# Fitting antibody loops to a basic surface of Q0ATU2

A surface crowded with lysine and arginine poses a double problem: each side chain ends in a positive charge that is costly to pull from water, yet has a hydrocarbon stem that benefits from cover. An antibody Fv faced such a site on the protein with UniProt accession Q0ATU2. All structures and binding effects here were computed, and none was tested experimentally.

Target sequence: MLDKKARIRTSREYRNVFEKGKRLSGRFLIIYYVENALDNNRFGFITNKKIGMAVIRNRIKRQLRAIVREYQGQVKNKHDIVLVARAGIGKSSFEGMEKDYIAIMKKAGLFARNANKID

Starting VH and VL: VH: QVQLVQSGAEVKKPGASVKVSCKASGYTFTEYDINWVRQATGQGLEWMGWMNPNSGNTGYAQKFQGRVTMTRNTSISTAYMELSSLRSEDTAVYYCARDLGYDSGEFYFDYWGQGTTVTVSS VL: QSVLTQPPSVSAAPGQKVTISCSGSSSNIGNNYVSWYQQLPGTAPKLLIYDNNKRPSGIPDRFSGSKSGTSATLGITGLQTGDEADYYCGTWDSSLSAGYVFGGGTKLTVL

Folding the sequences together gives this model.
Amino acid sequence: MLDKKARIRTSREYRNVFEKGKRLSGRFLIIYYVENALDNNRFGFITNKKIGMAVIRNRIKRQLRAIVREYQGQVKNKHDIVLVARAGIGKSSFEGMEKDYIAIMKKAGLFARNANKID
Amino acid sequence: QVQLVQSGAEVKKPGASVKVSCKASGYTFTEYDINWVRQATGQGLEWMGWMNPNSGNTGYAQKFQGRVTMTRNTSISTAYMELSSLRSEDTAVYYCARDLGYDSGEFYFDYWGQGTTVTVSS
Amino acid sequence: QSVLTQPPSVSAAPGQKVTISCSGSSSNIGNNYVSWYQQLPGTAPKLLIYDNNKRPSGIPDRFSGSKSGTSATLGITGLQTGDEADYYCGTWDSSLSAGYVFGGGTKLTVL
């Protein structure tokens, strides 16, 4: 579970990331990210109705939060990051979502040096 | 079947620019990144950067930052790499390669173009 | 200057086994998956191994990969004259100038 301080909470905070941030698409995820003025990172999660019913969307949100929590100590500080689930994500495995997240975050330059879950 | 077909050989003078094309077929062009890799004669492979065809976003190796531009035209499934301010040490074979790292969490290049020779000489 | 160190050359007779090493650091091999590429003379590179030890479809099982700490190894058994090529390891480097890096390459000669 992400700490209260590590959550994007308000519509204004989300809008700032979408309007001023960079966008990078993966196979199952899109990330939007922007530097913030804080000492920490904040994460937001969006699953829209095209993904499926509420039970499916809630499962995907839980899985994405678990992935982010596992790698959060490895993310460069001072960023607001929004994860948007793509329509096909419901057919992916947890491992597939995790691999997509890792690839996107590496390409975005958001992982700190030596940041990896693997070994 | 996946193919990446590159434009033909180029001969350029120092200070000029070169633009190499890479036409993709056999897959949905916007679903995979295109990377560019070069190889000088008798030397190893050197990664230049990645380009996401869906968004147009790029990431360049530091050595090429400021000299390289990677673009695409999604309507014809074609990626482009332009290198400016050419020097003799830019003489190399330039490859485009498809990035499949999303499924593995890592980058690797599963399909490669045939290469484009760029010669920079006076 | 290659970030990943490979021997410049290796050789062995047909039918024998050879290994090719790739040495890096925690910012590359240590924390990222390794791939191997085969480059036959006059051709583009071809993916041989990904995710440290996995083979793409069409690559025979006499090609194998492994990783330990900050080193990776490509193994080739049952050597054939058609295996004579340059071999490159590659991985993501997560250092300050994050990007993909290749080893310097190893020329395999089948005698």
């Amino acid at each position: 579970m992400l700490d209260k301080k590590a959550r994007i909470r308000t519509s204004r905070e989300y809008r700032n990331v979408f309007e001023k941030g960079k966008r990078l698409s993966g196979r199952f995820l899109i990330i939007y990210y922007v530097e913030n003025a804080l000492d920490n990172n904040r994460f937001g999660f969006i699953t829209n109705k095209k993904i499926g019913m509420a039970v499916i969307r809630n499962r995907i949100k839980r899985q994405l939060r678990a992935i982010v929590r596992e790698y959060q100590g490895q993310v460069k500080n001072k960023h607001d990051i929004v994860l948007v689930a793509r329509a096909g994500i419901g057919k992916s495995s947890f491992e597939g979502m995790e691999k997509d997240y890792i690839a996107i975050m590496k390409k975005a330059g958001l992982f700190a040096r030596n940041a990896n879950k693997i070994d | 079947q996946v193919q990446l077909v590159q434009s033909g050989a180029e001969v350029k003078k120092p200070g000029a620019s070169v633009k190499v094309s890479c036409k993709a077929s056999g897959y949905t062009f916007t679903e995979y990144d295109i990377n560019w890799v070069r190889q000088a004669t008798g030397q190893g492979l050197e990664w230049m950067g990645w380009m996401n065809p869906n968004s147009g976003n790029t990431g360049y190796a530091q050595k090429f930052q400021g000299r390289v531009t990677m673009t695409r035209n999604t309507s014809i499934s074609t990626a482009y790499m332009e290198l400016s301010s050419l020097r003799s040490e830019d003489t190399a074979v330039y490859y485009c390669a498809r990035d499949l790292g999303y499924d593995s969490g890592e980058f690797y290049f599963d399909y490669w173009g045939q290469g484009t020779t760029v010669t920079v000489s006076s | 200057q290659s970030v990943l160190t490979q021997p410049p050359s290796v050789s062995a007779a047909p039918g024998q086994k050879v290994t090719i090493s790739c040495s890096g650091s925690s910012s590359n091999i240590g924390n990222n998956y390794v791939s191997w590429y085969q480059q036959l003379p006059g051709t583009a590179p071809k993916l041989l191994i990904y995710d440290n030890n996995k083979r793409p479809s069409g690559i025979p099982d006499r090609f194998s990969g492994s990783k330990s700490g900050t080193s990776a190894t490509l193994g080739i058994t049952g050597l054939q004259t058609g295996d004579e090529a340059d071999y490159y390891c590659g991985t993501w480097d997560s250092s300050l100038s994050a990007g993909y890096v290749f080893g310097g390459g190893t020329k395999l000669t089948v005698l």

Numbering is sequential along each chain, and VH or VL marks antibody residues. The starting design, the first running best, had no reliably modelled position on the target.

## Acids and amides in the binding loops

Trial 1 put serine in place of VH Glu31 and aspartate in place of VH Glu106, and predicted binding was no different. Removing one acid and shortening another left the antibody's placement uncertain.

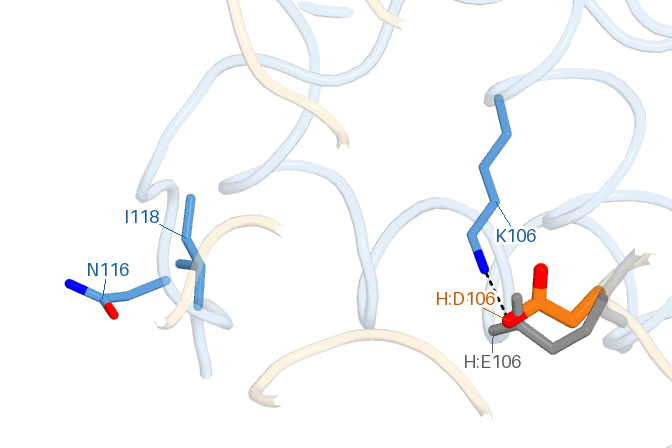
Aspartate in place of VH Glu106, with the old side chain gray, the new one orange, and target Lys106, Asn116 and Ile118 blue. Dashes in these pictures mark polar contacts in a single prediction; the text goes by what most predictions agree on, which may be fewer bonds.

Trial 2, tyrosine in place of VH Glu31, left predicted engagement as poor as before. Trading an acid for an aromatic ring in CDR-H1 produced no convincing complex.

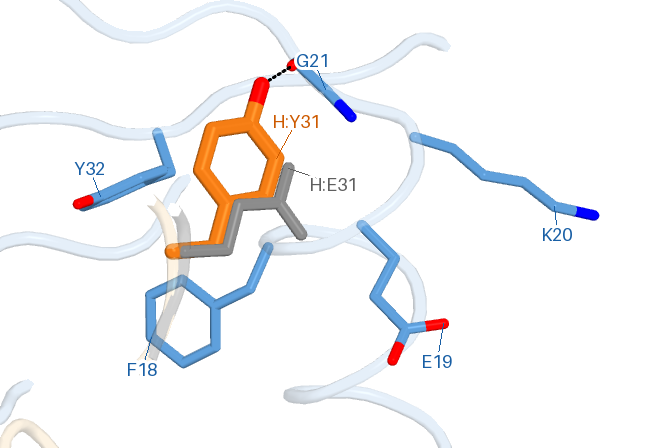
Tyrosine in place of VH Glu31, old binder overlaid, with target Phe18, Glu19, Lys20, Gly21 and Tyr32.

Trial 3 combined valine in place of VH Asp33 with threonine in place of both VL Asn31 and VL Trp92, and modelled binding was unchanged. No dependable interface emerged, so the starting design stayed.

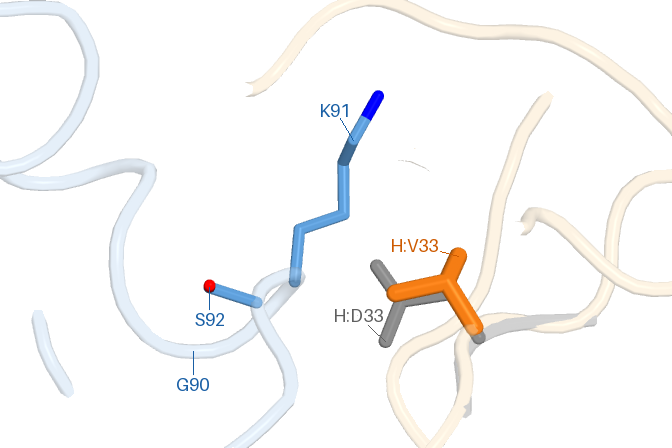
Valine in place of VH Asp33, old binder overlaid, with target Gly90, Lys91 and Ser92.

Trial 4 put serine in place of both VH Glu31 and VL Asn31, aspartate in place of VH Asn54 and histidine in place of VH Asn57, which greatly strengthened predicted binding. VH Asp54 formed a salt bridge with target Arg86, a pairing unavailable to neutral asparagine. VH His57 rested against target Arg23 and Leu24, the VH Ser31 backbone hydrogen-bonded to target Arg27, and VL Ser31 grazed target Arg113. All four mutations were carried forward, their separate contributions unknown.

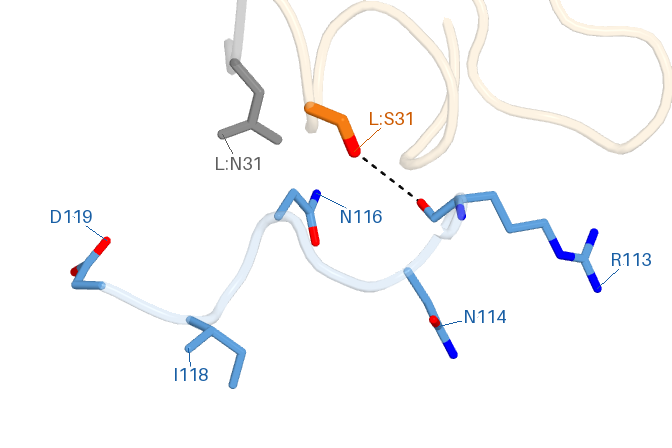
Serine in place of VL Asn31, with target Arg113, Asn114, Asn116, Ile118 and Asp119.

## CDR-H2 and the target strand

Once trial 5 put asparagine in place of VH Ser31 and aspartate in place of VH His57, predicted binding stayed about level. The bond to target Arg27 survived, as suits a backbone contact. VH Asp57 still covered target Leu24, paired with Arg23 and hydrogen-bonded to the Ser25 backbone. Even with extra VL hydrogen bonds, the variant did not advance.

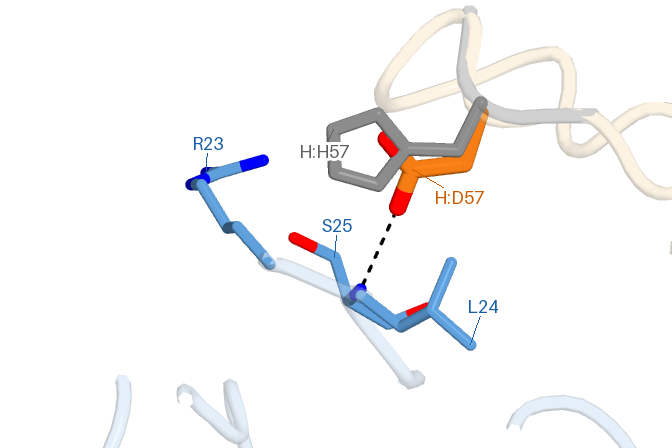
Aspartate in place of VH His57, with target Arg23, Leu24 and Ser25.

Trial 6, with tryptophan in place of VH Tyr32 and aspartate in place of VH His57, was predicted to bind much like the running best. The larger ring lay more fully against target Arg27, and the aspartate repeated its strand contacts. Added contacts again brought no clear benefit.

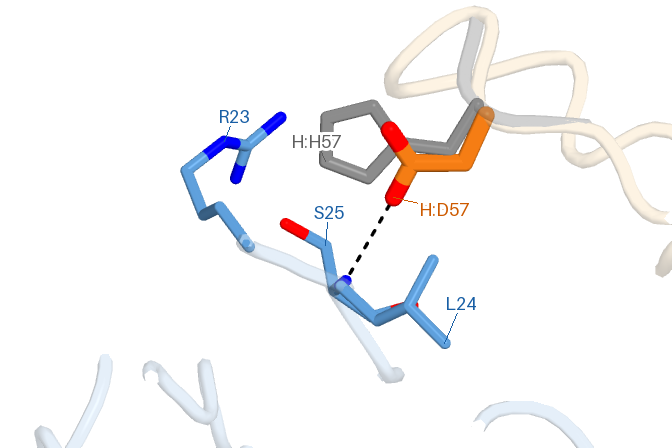
Aspartate in place of VH His57, beside target Arg23, Leu24 and Ser25.

In trial 7, serine in place of VH His57 made little difference to predicted binding. A hydrogen bond to the target Arg23 backbone replaced the ring's packing, while VH Asn52 settled against target Leu24, perhaps compensating. The histidine stayed, although it appeared dispensable.

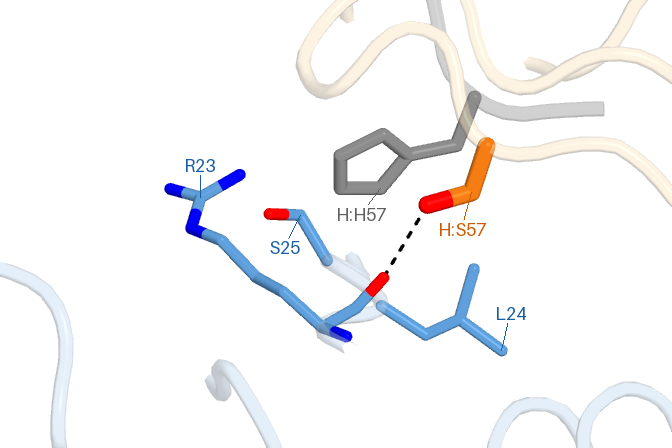
Serine in place of VH His57, with target Arg23, Leu24 and Ser25.

Trial 8 put aspartate in place of VH His57 and threonine in place of VH Gly59, and predicted engagement improved. The aspartate kept the packing against target Leu24 and bonded to the Ser25 backbone, this time without the Arg23 salt bridge. Threonine just reached target Lys107, where glycine had made no lasting contact. Both were kept, though neither could be credited alone.

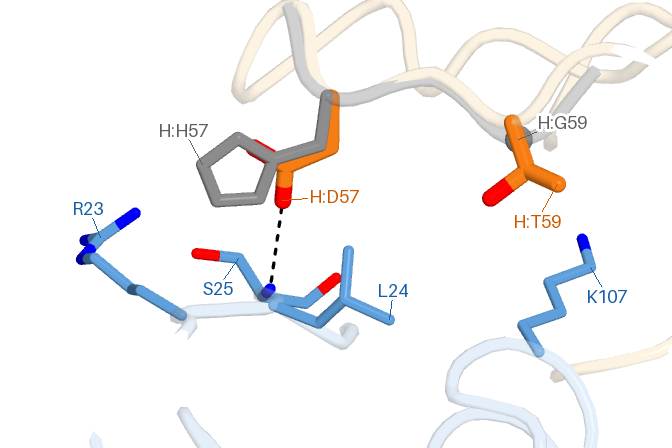
Aspartate and threonine in place of VH His57 and Gly59, with target Arg23, Leu24, Ser25 and Lys107.

With tyrosine in place of VH Ser55 and glycine in place of VH Thr59, trial 9 showed severely impaired predicted binding. The old residues had only brushed target Ser25 and Lys107, yet the variant could no longer be placed reliably. Glycine had been tolerated earlier, so tyrosine's bulk was the likelier cause.

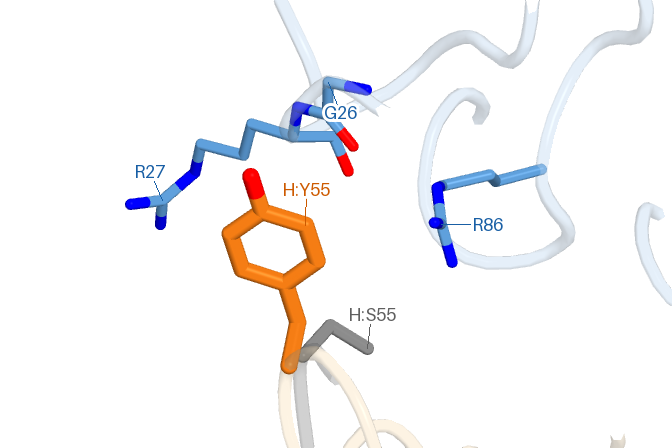
Tyrosine in place of VH Ser55, old binder overlaid, with target Gly26, Arg27 and Arg86.

Trial 10 put serine in place of VH Asn35 and glycine in place of VH Thr59, which sharply weakened predicted binding. Again no trustworthy complex remained. VH Asn35 had made no persistent target contact, but may have supported the loops from beneath.

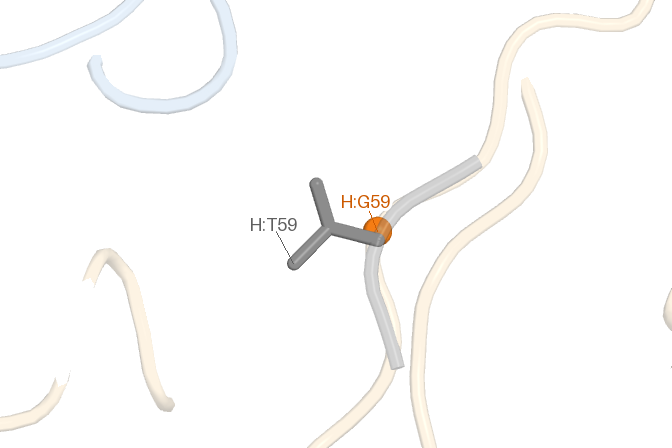
Glycine in place of VH Thr59, old binder overlaid, with no target residue near enough to draw.

## CDR-H3 and neighbouring loops

Once trial 11 put glycine in place of VH Thr59 and tryptophan in place of VH Tyr108, the modelled interaction was slightly strengthened. The light touch on target Lys107 disappeared and neither ring steadily met the target, leaving the gain unexplained. This became the running best, suggesting that glycine alone had not caused the two preceding losses.

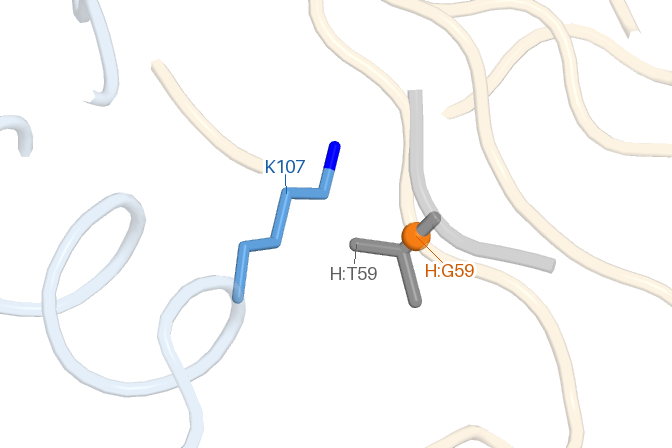
Glycine in place of VH Thr59, with target Lys107.

Trial 12, with threonine in place of VH Ser55 and tyrosine in place of VH Trp108, was inferior to the running best in predicted binding. Threonine skimmed target Arg23 as well as Ser25, the ring remained unengaged, and VL gained contacts. These contacts did not explain the decline, though a branched side chain may have suited CDR-H2 poorly.

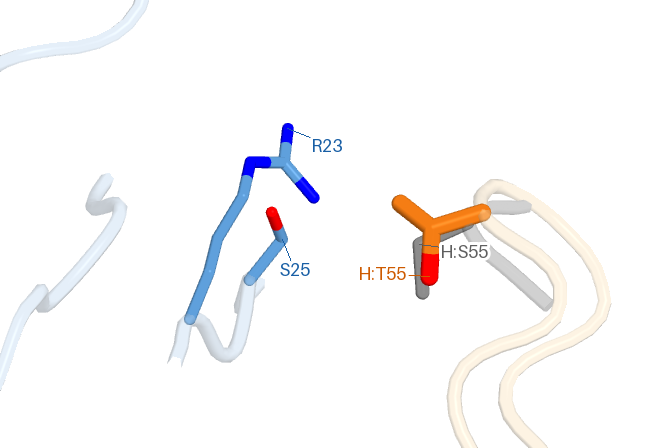
Threonine in place of VH Ser55, with target Arg23 and Ser25.

In trial 13, tyrosine in place of both VH Ser104 and VH Trp108 left predicted binding about the same. VH Tyr104 touched target Lys99 as faintly as serine had, and despite new hydrogen bonds elsewhere, neither mutation was kept. That VH Tyr108 was tolerated here cast more suspicion on the previous trial's threonine.

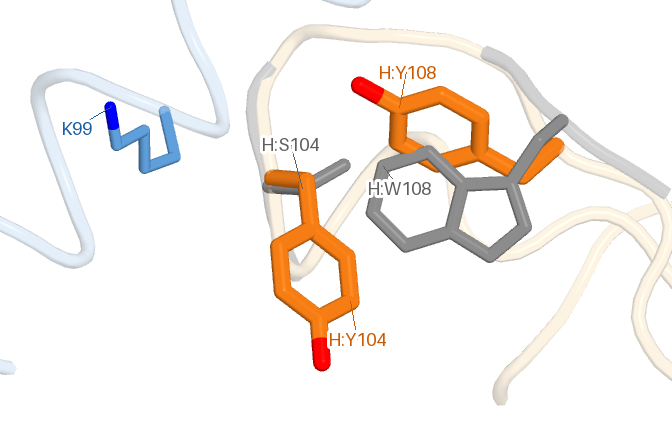
Tyrosine in place of VH Ser104 and Trp108, with target Lys99.

## The VL side of the interface and beyond

Trial 14 put serine in place of VH Leu100, phenylalanine in place of VH Trp108 and alanine in place of VL Ser31, and predicted engagement improved slightly. Neither VH position held a target contact before or after. VL Ser31 had grazed target Asn114 and Lys117, whereas alanine nestled against Arg113, its methyl plausibly suiting the arginine's stem. All three advanced together.

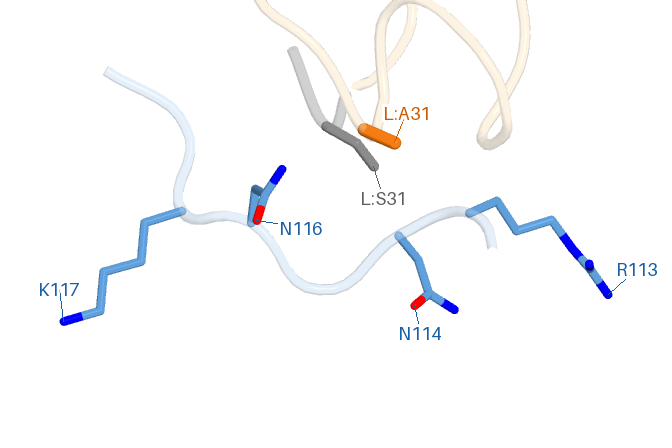
Alanine in place of VL Ser31, with target Arg113, Asn114, Asn116 and Lys117.

With glutamine in place of VL Ser27 and histidine in place of VL Tyr33, trial 15 was essentially unchanged in predicted binding. The longer glutamine reached target Arg113, and VL Ala31 gained packing against target Ala115, while neither ring had a steady target partner. The running best stood.

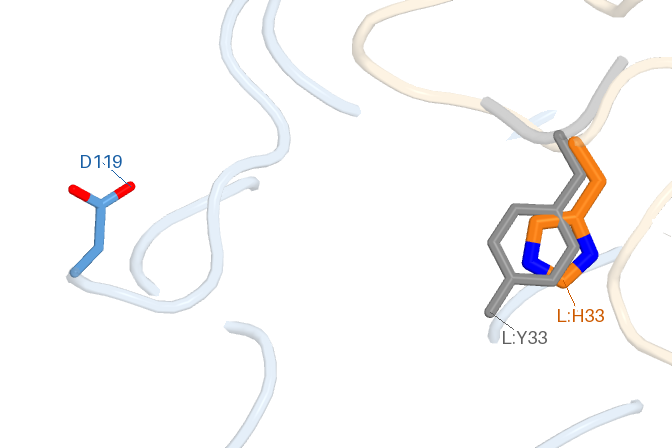
Histidine in place of VL Tyr33, with target Asp119.

Trial 16 put glutamine in place of VH Asp57 and tyrosine in place of VL Trp92, which greatly weakened predicted binding. Glutamine retained packing and hydrogen bonding along the strand but lost the salt bridge that aspartate by then made with target Arg23. VL Trp92 had covered target Lys106 and Lys107; the smaller tyrosine engaged only Lys106. The VH Gly105 backbone also lost its bond to that lysine. Since histidine and serine had been tolerated at VH position 57, losing tryptophan may have mattered more, but no variant isolated it.

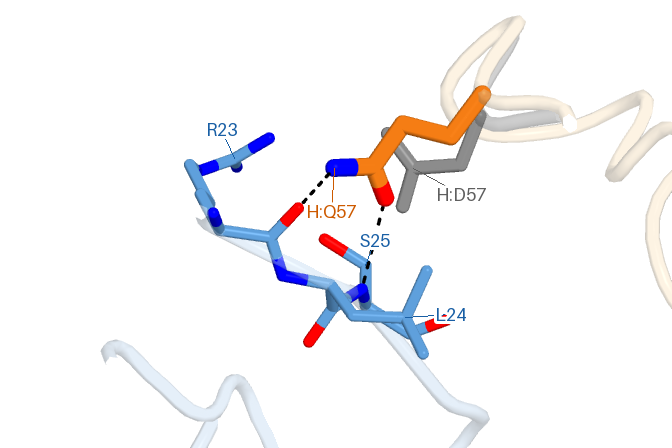
Glutamine in place of VH Asp57, with target Arg23, Leu24 and Ser25.

Once trial 17 put tyrosine in place of VH Phe108 and threonine in place of VL Ala98, the modelled interaction was slightly strengthened. Alanine had lightly touched target Lys106 and Gly109, while the larger threonine sat against Gly109, whose lack of a side chain allows close approach. VH position 108 still lacked a steady contact. Both mutations were kept.

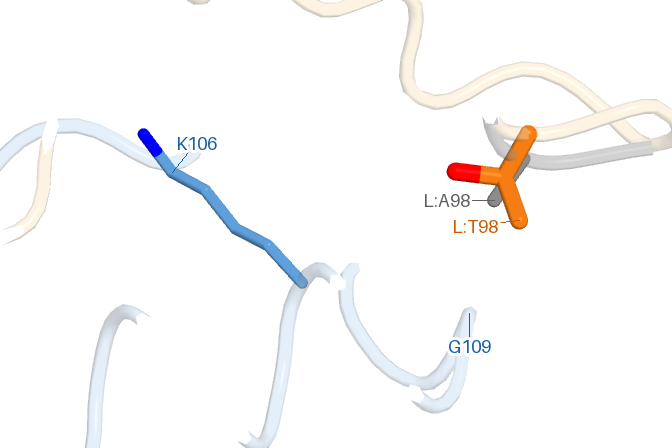
Threonine in place of VL Ala98, with target Lys106 and Gly109.

## The whole interface

The trial 17 design was the overall best, predicted to bind far better than the start. It differed by VH Ser31, Asp54, Asp57 and Ser100, and VL Ala31 and Thr98.

Final VH and VL: VH: QVQLVQSGAEVKKPGASVKVSCKASGYTFTSYDINWVRQATGQGLEWMGWMNPDSGDTGYAQKFQGRVTMTRNTSISTAYMELSSLRSEDTAVYYCARDSGYDSGEFYFDYWGQGTTVTVSS VL: QSVLTQPPSVSAAPGQKVTISCSGSSSNIGANYVSWYQQLPGTAPKLLIYDNNKRPSGIPDRFSGSKSGTSATLGITGLQTGDEADYYCGTWDSSLSTGYVFGGGTKLTVL

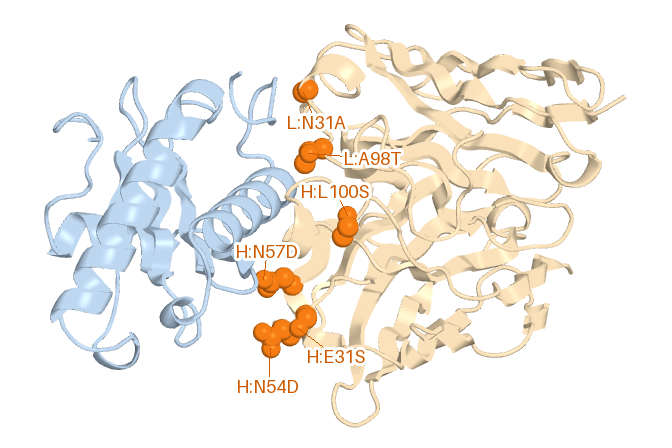
The final complex, target pale blue and binder pale orange, with side chains that differ from the start as orange spheres.

The predictions favored acids facing the target's charges: VH Asp33 and Asp99 at target Lys107, VH Asp54 at Arg86, VH Asp57 at Arg23, VH Asp103 at Arg27, and VH Glu106 at Lys106. Aromatic rings supplied the cover, with VH Trp50 over target Leu24 and Lys107, VH Tyr102 over Gly26, Arg27 and Ala103, and VH Phe107 and VL Trp92 over Lys106 and Lys107. Compact side chains at VL positions 31 and 98 fitted against target Arg113 and Gly109.

Extra contacts alone were a poor guide. Although the evidence came from paired mutations, the predictions argued against enlarging VH Ser55, shortening VH Asn35, or giving up VH Asp57 and VL Trp92 together.